# Reading a minibinder's interface with an OmpR/PhoB-type domain

Our target was an OmpR/PhoB-type domain-containing protein from Eubacteriales: MLNAVMSVLDGFENTKRVVEEKLCAKLVFEGIEIDISRRLIYRGKSEIKTTFVEFEILHLLARNPGKVFSKEQIYDIVWKEPYSGDYNIVMSHIRNLREKIEDNPSKPIYIQTVWGVGYRFNKNLSNSL

Our starting point was a 63-residue minibinder: GPYDNLTDEEFELAQAGDIFYDLYMEGELKKLRKYMANYSKKELKIIRKFMADKAREMAAAAQ

The site on the target ran from a helical face bearing M91, R95, R98 and E99, through a loop around S106, to a strand bearing T113 and the loop residue W115 just beyond it. Plausible as they may seem, all the structures and binding effects here were computed, and none was measured. Each step edited the best design so far, which I'll call the parent sequence.

## 1. Q15M and Y35I

Benchmarked against the starting sequence, the variant with Q15M and Y35I ranked lower for predicted binding and was set aside. The edits removed polar groups from the binder's first and second helices. Neither design could be placed reliably on the target, so contacts could not explain the decline.

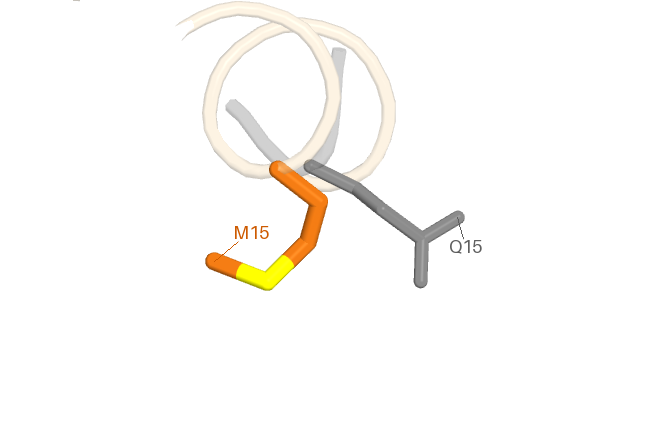
Q15M, with the old binder laid onto the new pose and no target residue close enough to draw; close-ups show old side chains in gray, new ones in orange and target residues in blue. Throughout, dashed lines are the polar contacts of just the one model drawn; a bond that most other predictions lack is treated as absent in the text.

## 2. I19Y

Checked in silico, I19Y looked like a large upgrade, and it entered the parent sequence. The binder now had a well-defined placement, with Y19 in its first helix lying against target E99, P105 and S106 and hydrogen bonding to E99. Tyrosine probably suited this spot because it offered a broad ring and a hydroxyl for the carboxylate, both of which isoleucine lacked.

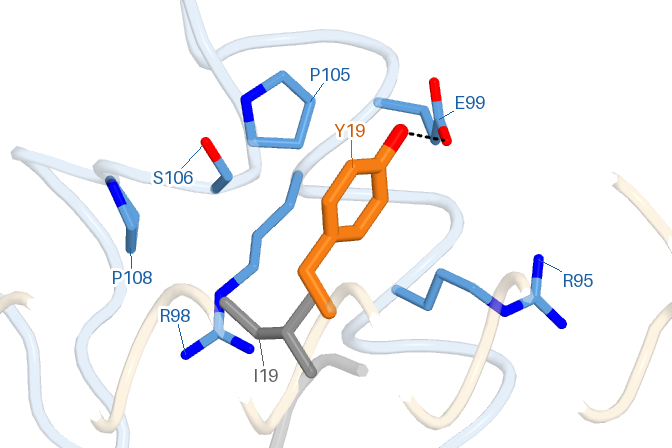
I19Y among target residues R95, R98, E99, P105, S106 and P108.

## 3. A14F

What was modeled next was A14F, and it appeared to impair binding severely, so alanine stayed. Both side chains rested on target W115. With phenylalanine, however, binder F50 lost its contact with that tryptophan, and binder K31 came near the like charge of target R95. The added bulk may have pushed the binder out of position.

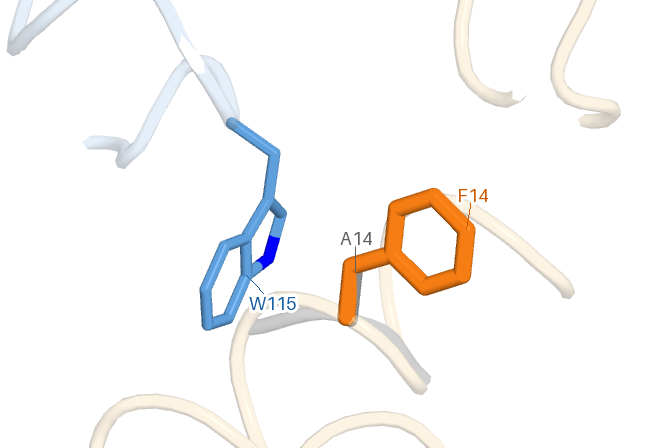
A14F beside target W115.

## 4. A14G and D22S

The variant with A14G and D22S was a keeper, predicted to bind far better. Where A14 had leaned on target W115, G14 made a backbone hydrogen bond to it. S22 kept the aspartate's contact with target R95 and added M91. Elsewhere, binder Y3 reached target G116, while target M91 gained binder Y21 and lost binder M58. Smaller residues plausibly let the first helix settle closer, though neither edit could be credited alone.

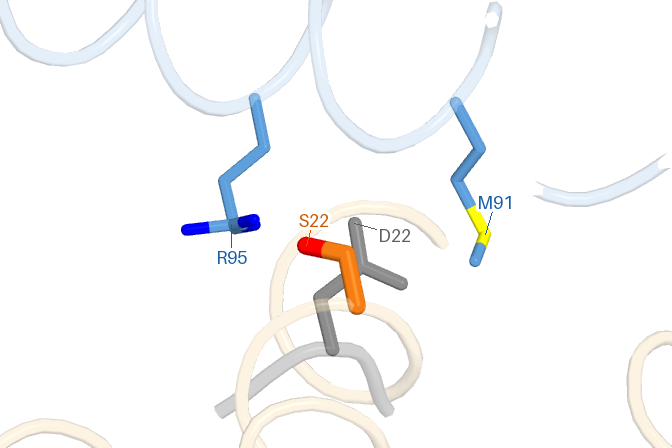
D22S with target M91 and R95.

## 5. G14Y

Set against the new parent sequence, G14Y ranked far lower for computed binding, and glycine stayed. The tyrosine touched target T113 and W115, but the backbone hydrogen bond disappeared. Binder D18 and F50 both came away from W115, and binder Y3 left target G116. As with phenylalanine, a ring here seemed to crowd out its neighbors' contacts.

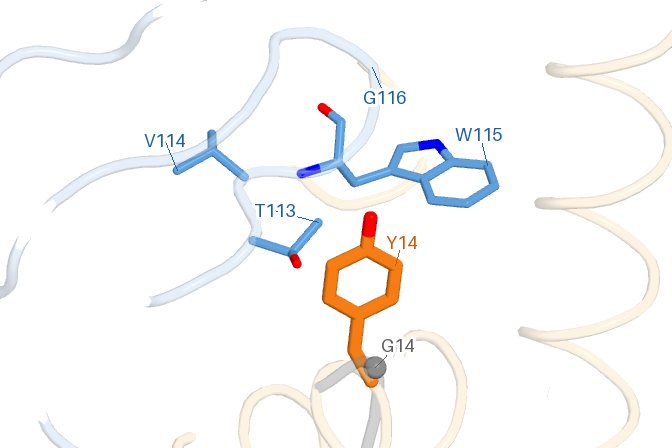
G14Y alongside target T113, V114, W115 and G116.

## 6. F11W

F11W, checked computationally, looked like a wash and was not carried forward. F11, in the first helix, lay against target Q112, and tryptophan extended that contact to V114 and R120. Notice that touching more of the target brought no predicted benefit.

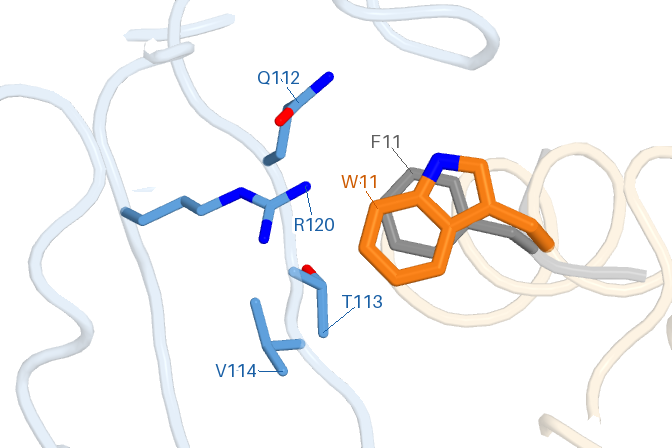
F11W near target Q112, T113, V114 and R120.

## 7. A16Q and E26Q

Modeled together, A16Q and E26Q appeared to weaken binding greatly, and both were discarded. In the parent sequence, A16 nestled against target S106, their backbones hydrogen bonded, and E26 formed a salt bridge with target R95. The variant had no dependable placement. Crowding at the loop, loss of the charge pair, or both could have been responsible.

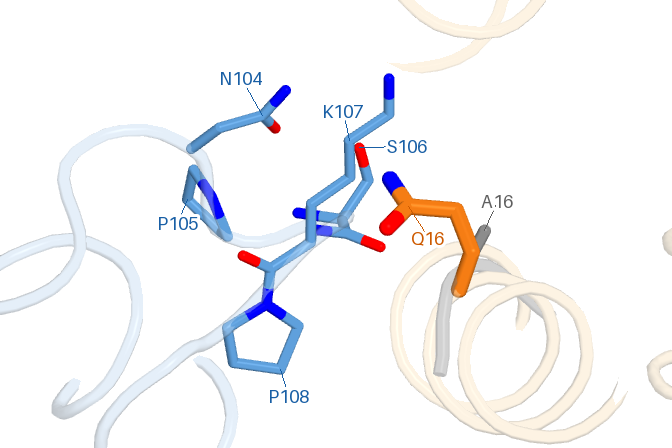
A16Q, with the variant laid onto the earlier pose beside the target loop from N104 to P108.

## 8. Q15E and M58E

The variant with Q15E and M58E was one to drop, expected to bind far worse. Q15 had fitted against target P108, Q112 and T113, hydrogen bonding to the T113 backbone, while M58 in the third helix had touched target Y87 and N88. No convincing complex emerged afterward. Glutamate lacks both glutamine's hydrogen bond donor and methionine's greasy surface, so either edit might have hurt.

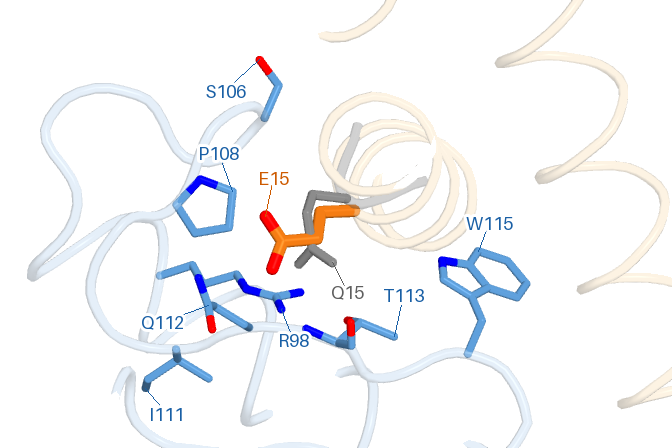
Q15E, superposed on the earlier pose near target residues including P108, Q112 and T113.

## 9. F20Q

Compared with the parent sequence, F20Q ranked far lower for predicted binding and was left behind. F20 had touched target S106, whereas the variant's position was uncertain. That contact alone hardly explained so large a loss; perhaps the ring also supported the binder's own fold.

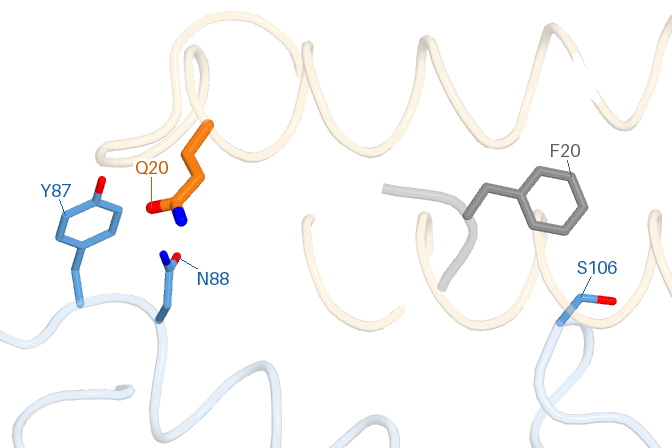
F20Q, laid onto the earlier pose with target Y87, N88 and S106.

## 10. A62V

In silico, A62V looked like neither an upgrade nor a downgrade, so alanine remained. Near the end of the third helix, A62 had no lasting contact with the target, and valine only grazed target Y87. This position seemed too peripheral for a little extra bulk to matter.

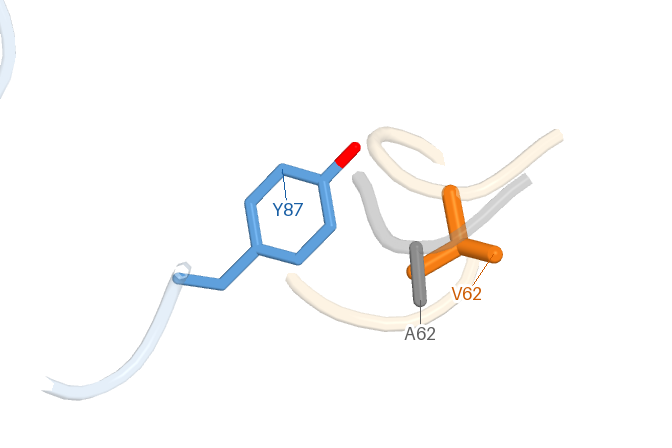
A62V near target Y87.

## 11. D18S and A61K

Here the modeled edits were D18S and A61K, and they appeared to impair binding badly; neither was kept. D18 had formed a salt bridge with target R98, hydrogen bonded to T113 and rested against W115, while A61 had only brushed target Y87. The variant found no reliable position. Losing the aspartate seemed the likelier cause, although this step did not isolate it.

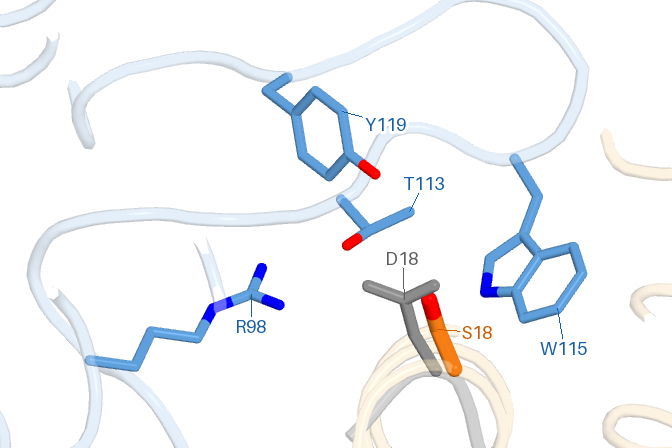
D18S, laid onto the earlier pose among target R98, T113, W115 and Y119.

## 12. G14R and E57Q

The variant with G14R and E57Q was dropped, with far worse predicted binding. G14 had made its backbone hydrogen bond to target W115, and E57 had lightly touched target K71. The new contacts could not be established. A long arginine fitted the pattern of too much bulk at binder position 14, though E57Q may have contributed.

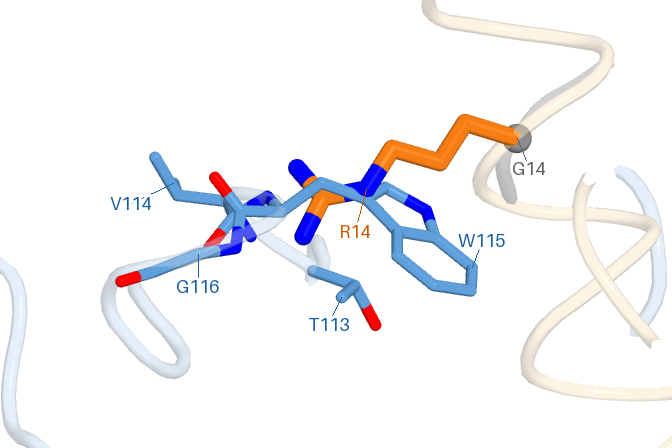
G14R, superposed on the earlier pose beside target T113, V114, W115 and G116.

## 13. M25E and N38E

Benchmarked against the parent sequence, the variant with M25E and N38E ranked higher for predicted binding, and both edits were carried forward. Neither old residue had held a steady contact. Now E25, in the first helix, hydrogen bonded to target N88 and lay against M91, while E38, in the second, just skimmed target N104. The contacts pointed toward E25, but the edits were only tried together.

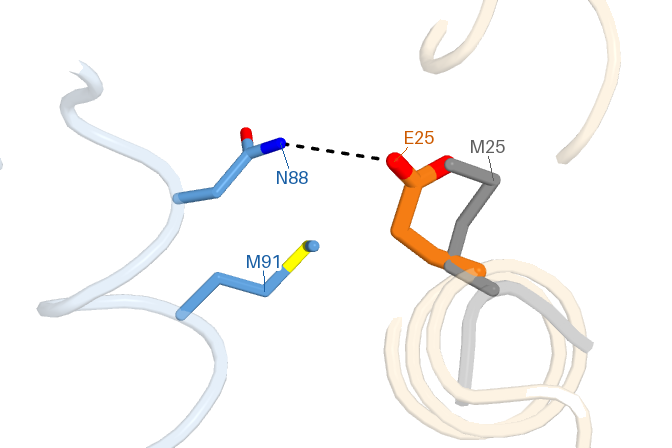
M25E with target N88 and M91.

## 14. D18E

Checked by computation, D18E looked like an even trade, and aspartate stayed. Glutamate preserved the salt bridge to target R98 and the hydrogen bond to T113, added a hydrogen bond to Y119, and touched M91 in place of W115. Binder Y35 reached target N104, and binder K54 replaced E25 against target M91. Either length apparently served, provided the carboxylate remained.

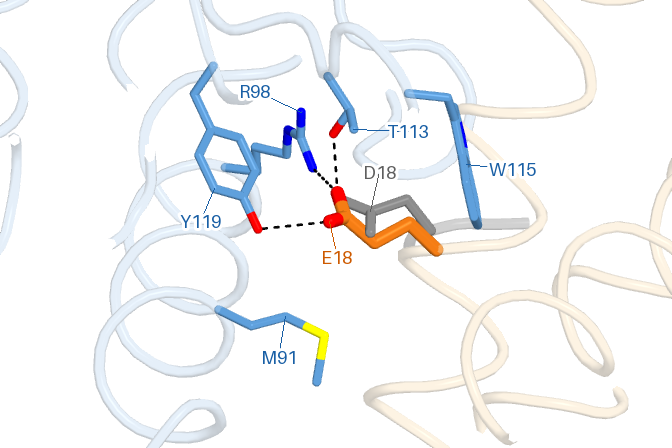
D18E among target M91, R98, T113, W115 and Y119.

## 15. D18M and Y39H

When D18M and Y39H were modeled, binding appeared to suffer greatly, and the parent sequence stood. The variant could not be positioned with confidence. Methionine had no charge to offer target R98, echoing the serine tried earlier. But Y39, in a binder loop, had hydrogen bonded to target S106 and leaned on K107, so the shorter histidine may have shared the blame.

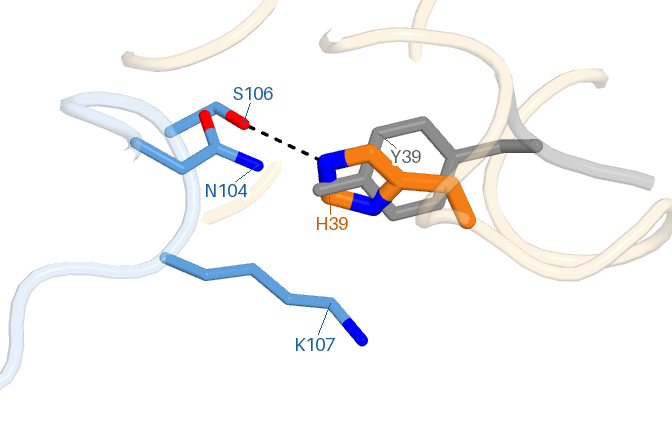
Y39H near target N104, S106 and K107.

## 16. F50L

The F50L variant was one to drop, predicted to bind worse. Leucine still reached target W115 from the third helix, and binder S22 gained a hydrogen bond to target R95. However, binder D18 lost target W115, binder E25 lost target M91, and binder E57 lost its salt bridge with target K71. The aromatic ring may have seated the binder in a way leucine could not.

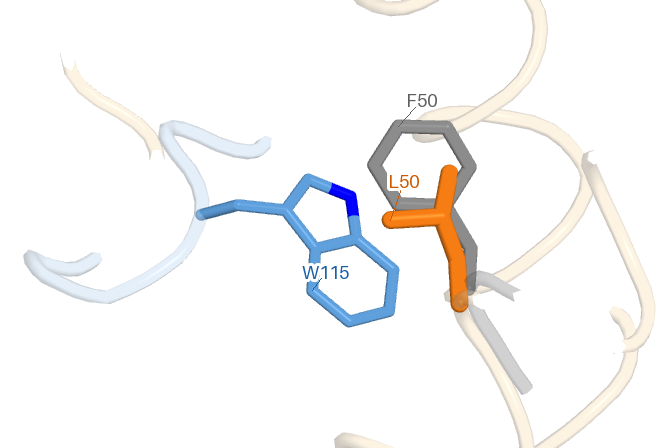
F50L beside target W115.

## The resulting design and what the target wanted

The best design came from step 13. It carried A14G, I19Y, D22S, M25E and N38E, had a confidently modeled interface, and ranked far above the start for predicted binding.

Its sequence was: GPYDNLTDEEFELGQAGDYFYSLYEEGELKKLRKYMAEYSKKELKIIRKFMADKAREMAAAAQ

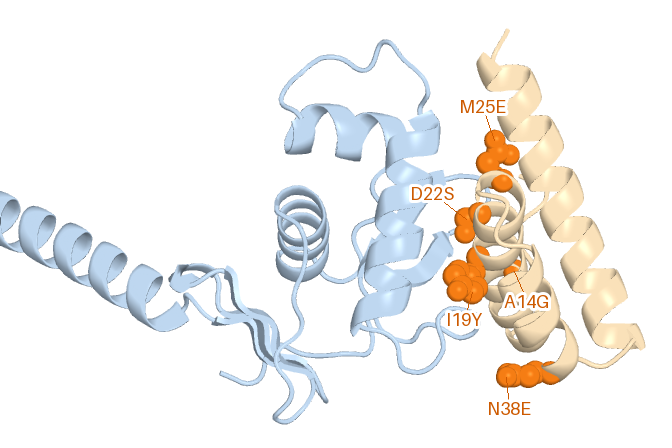
The whole final complex, with the target in pale blue, the binder in pale orange and side chains that differ from the start as orange spheres.

So what did the predictions favor? The binder's first helix carried most of the interface. It did best with tyrosine at 19, facing target E99, an acid of either length at 18, facing target R98, and a tiny residue at 14, against target W115. Glycine there was favored together with serine at 22, and glutamates at 25 and 38 were likewise favored as a pair.

The predictions also favored keeping the binder's aromatic F20 and F50. The case for its Q15, A16, E26, Y39 and M58 rested on contacts and paired edits, so it was less certain. Larger side chains at binder positions 11 and 62 bought nothing. The things to avoid were bulk at 14, glutamine in place of the ring at 20, leucine at 50 and, most likely, loss of the negative charge at 18.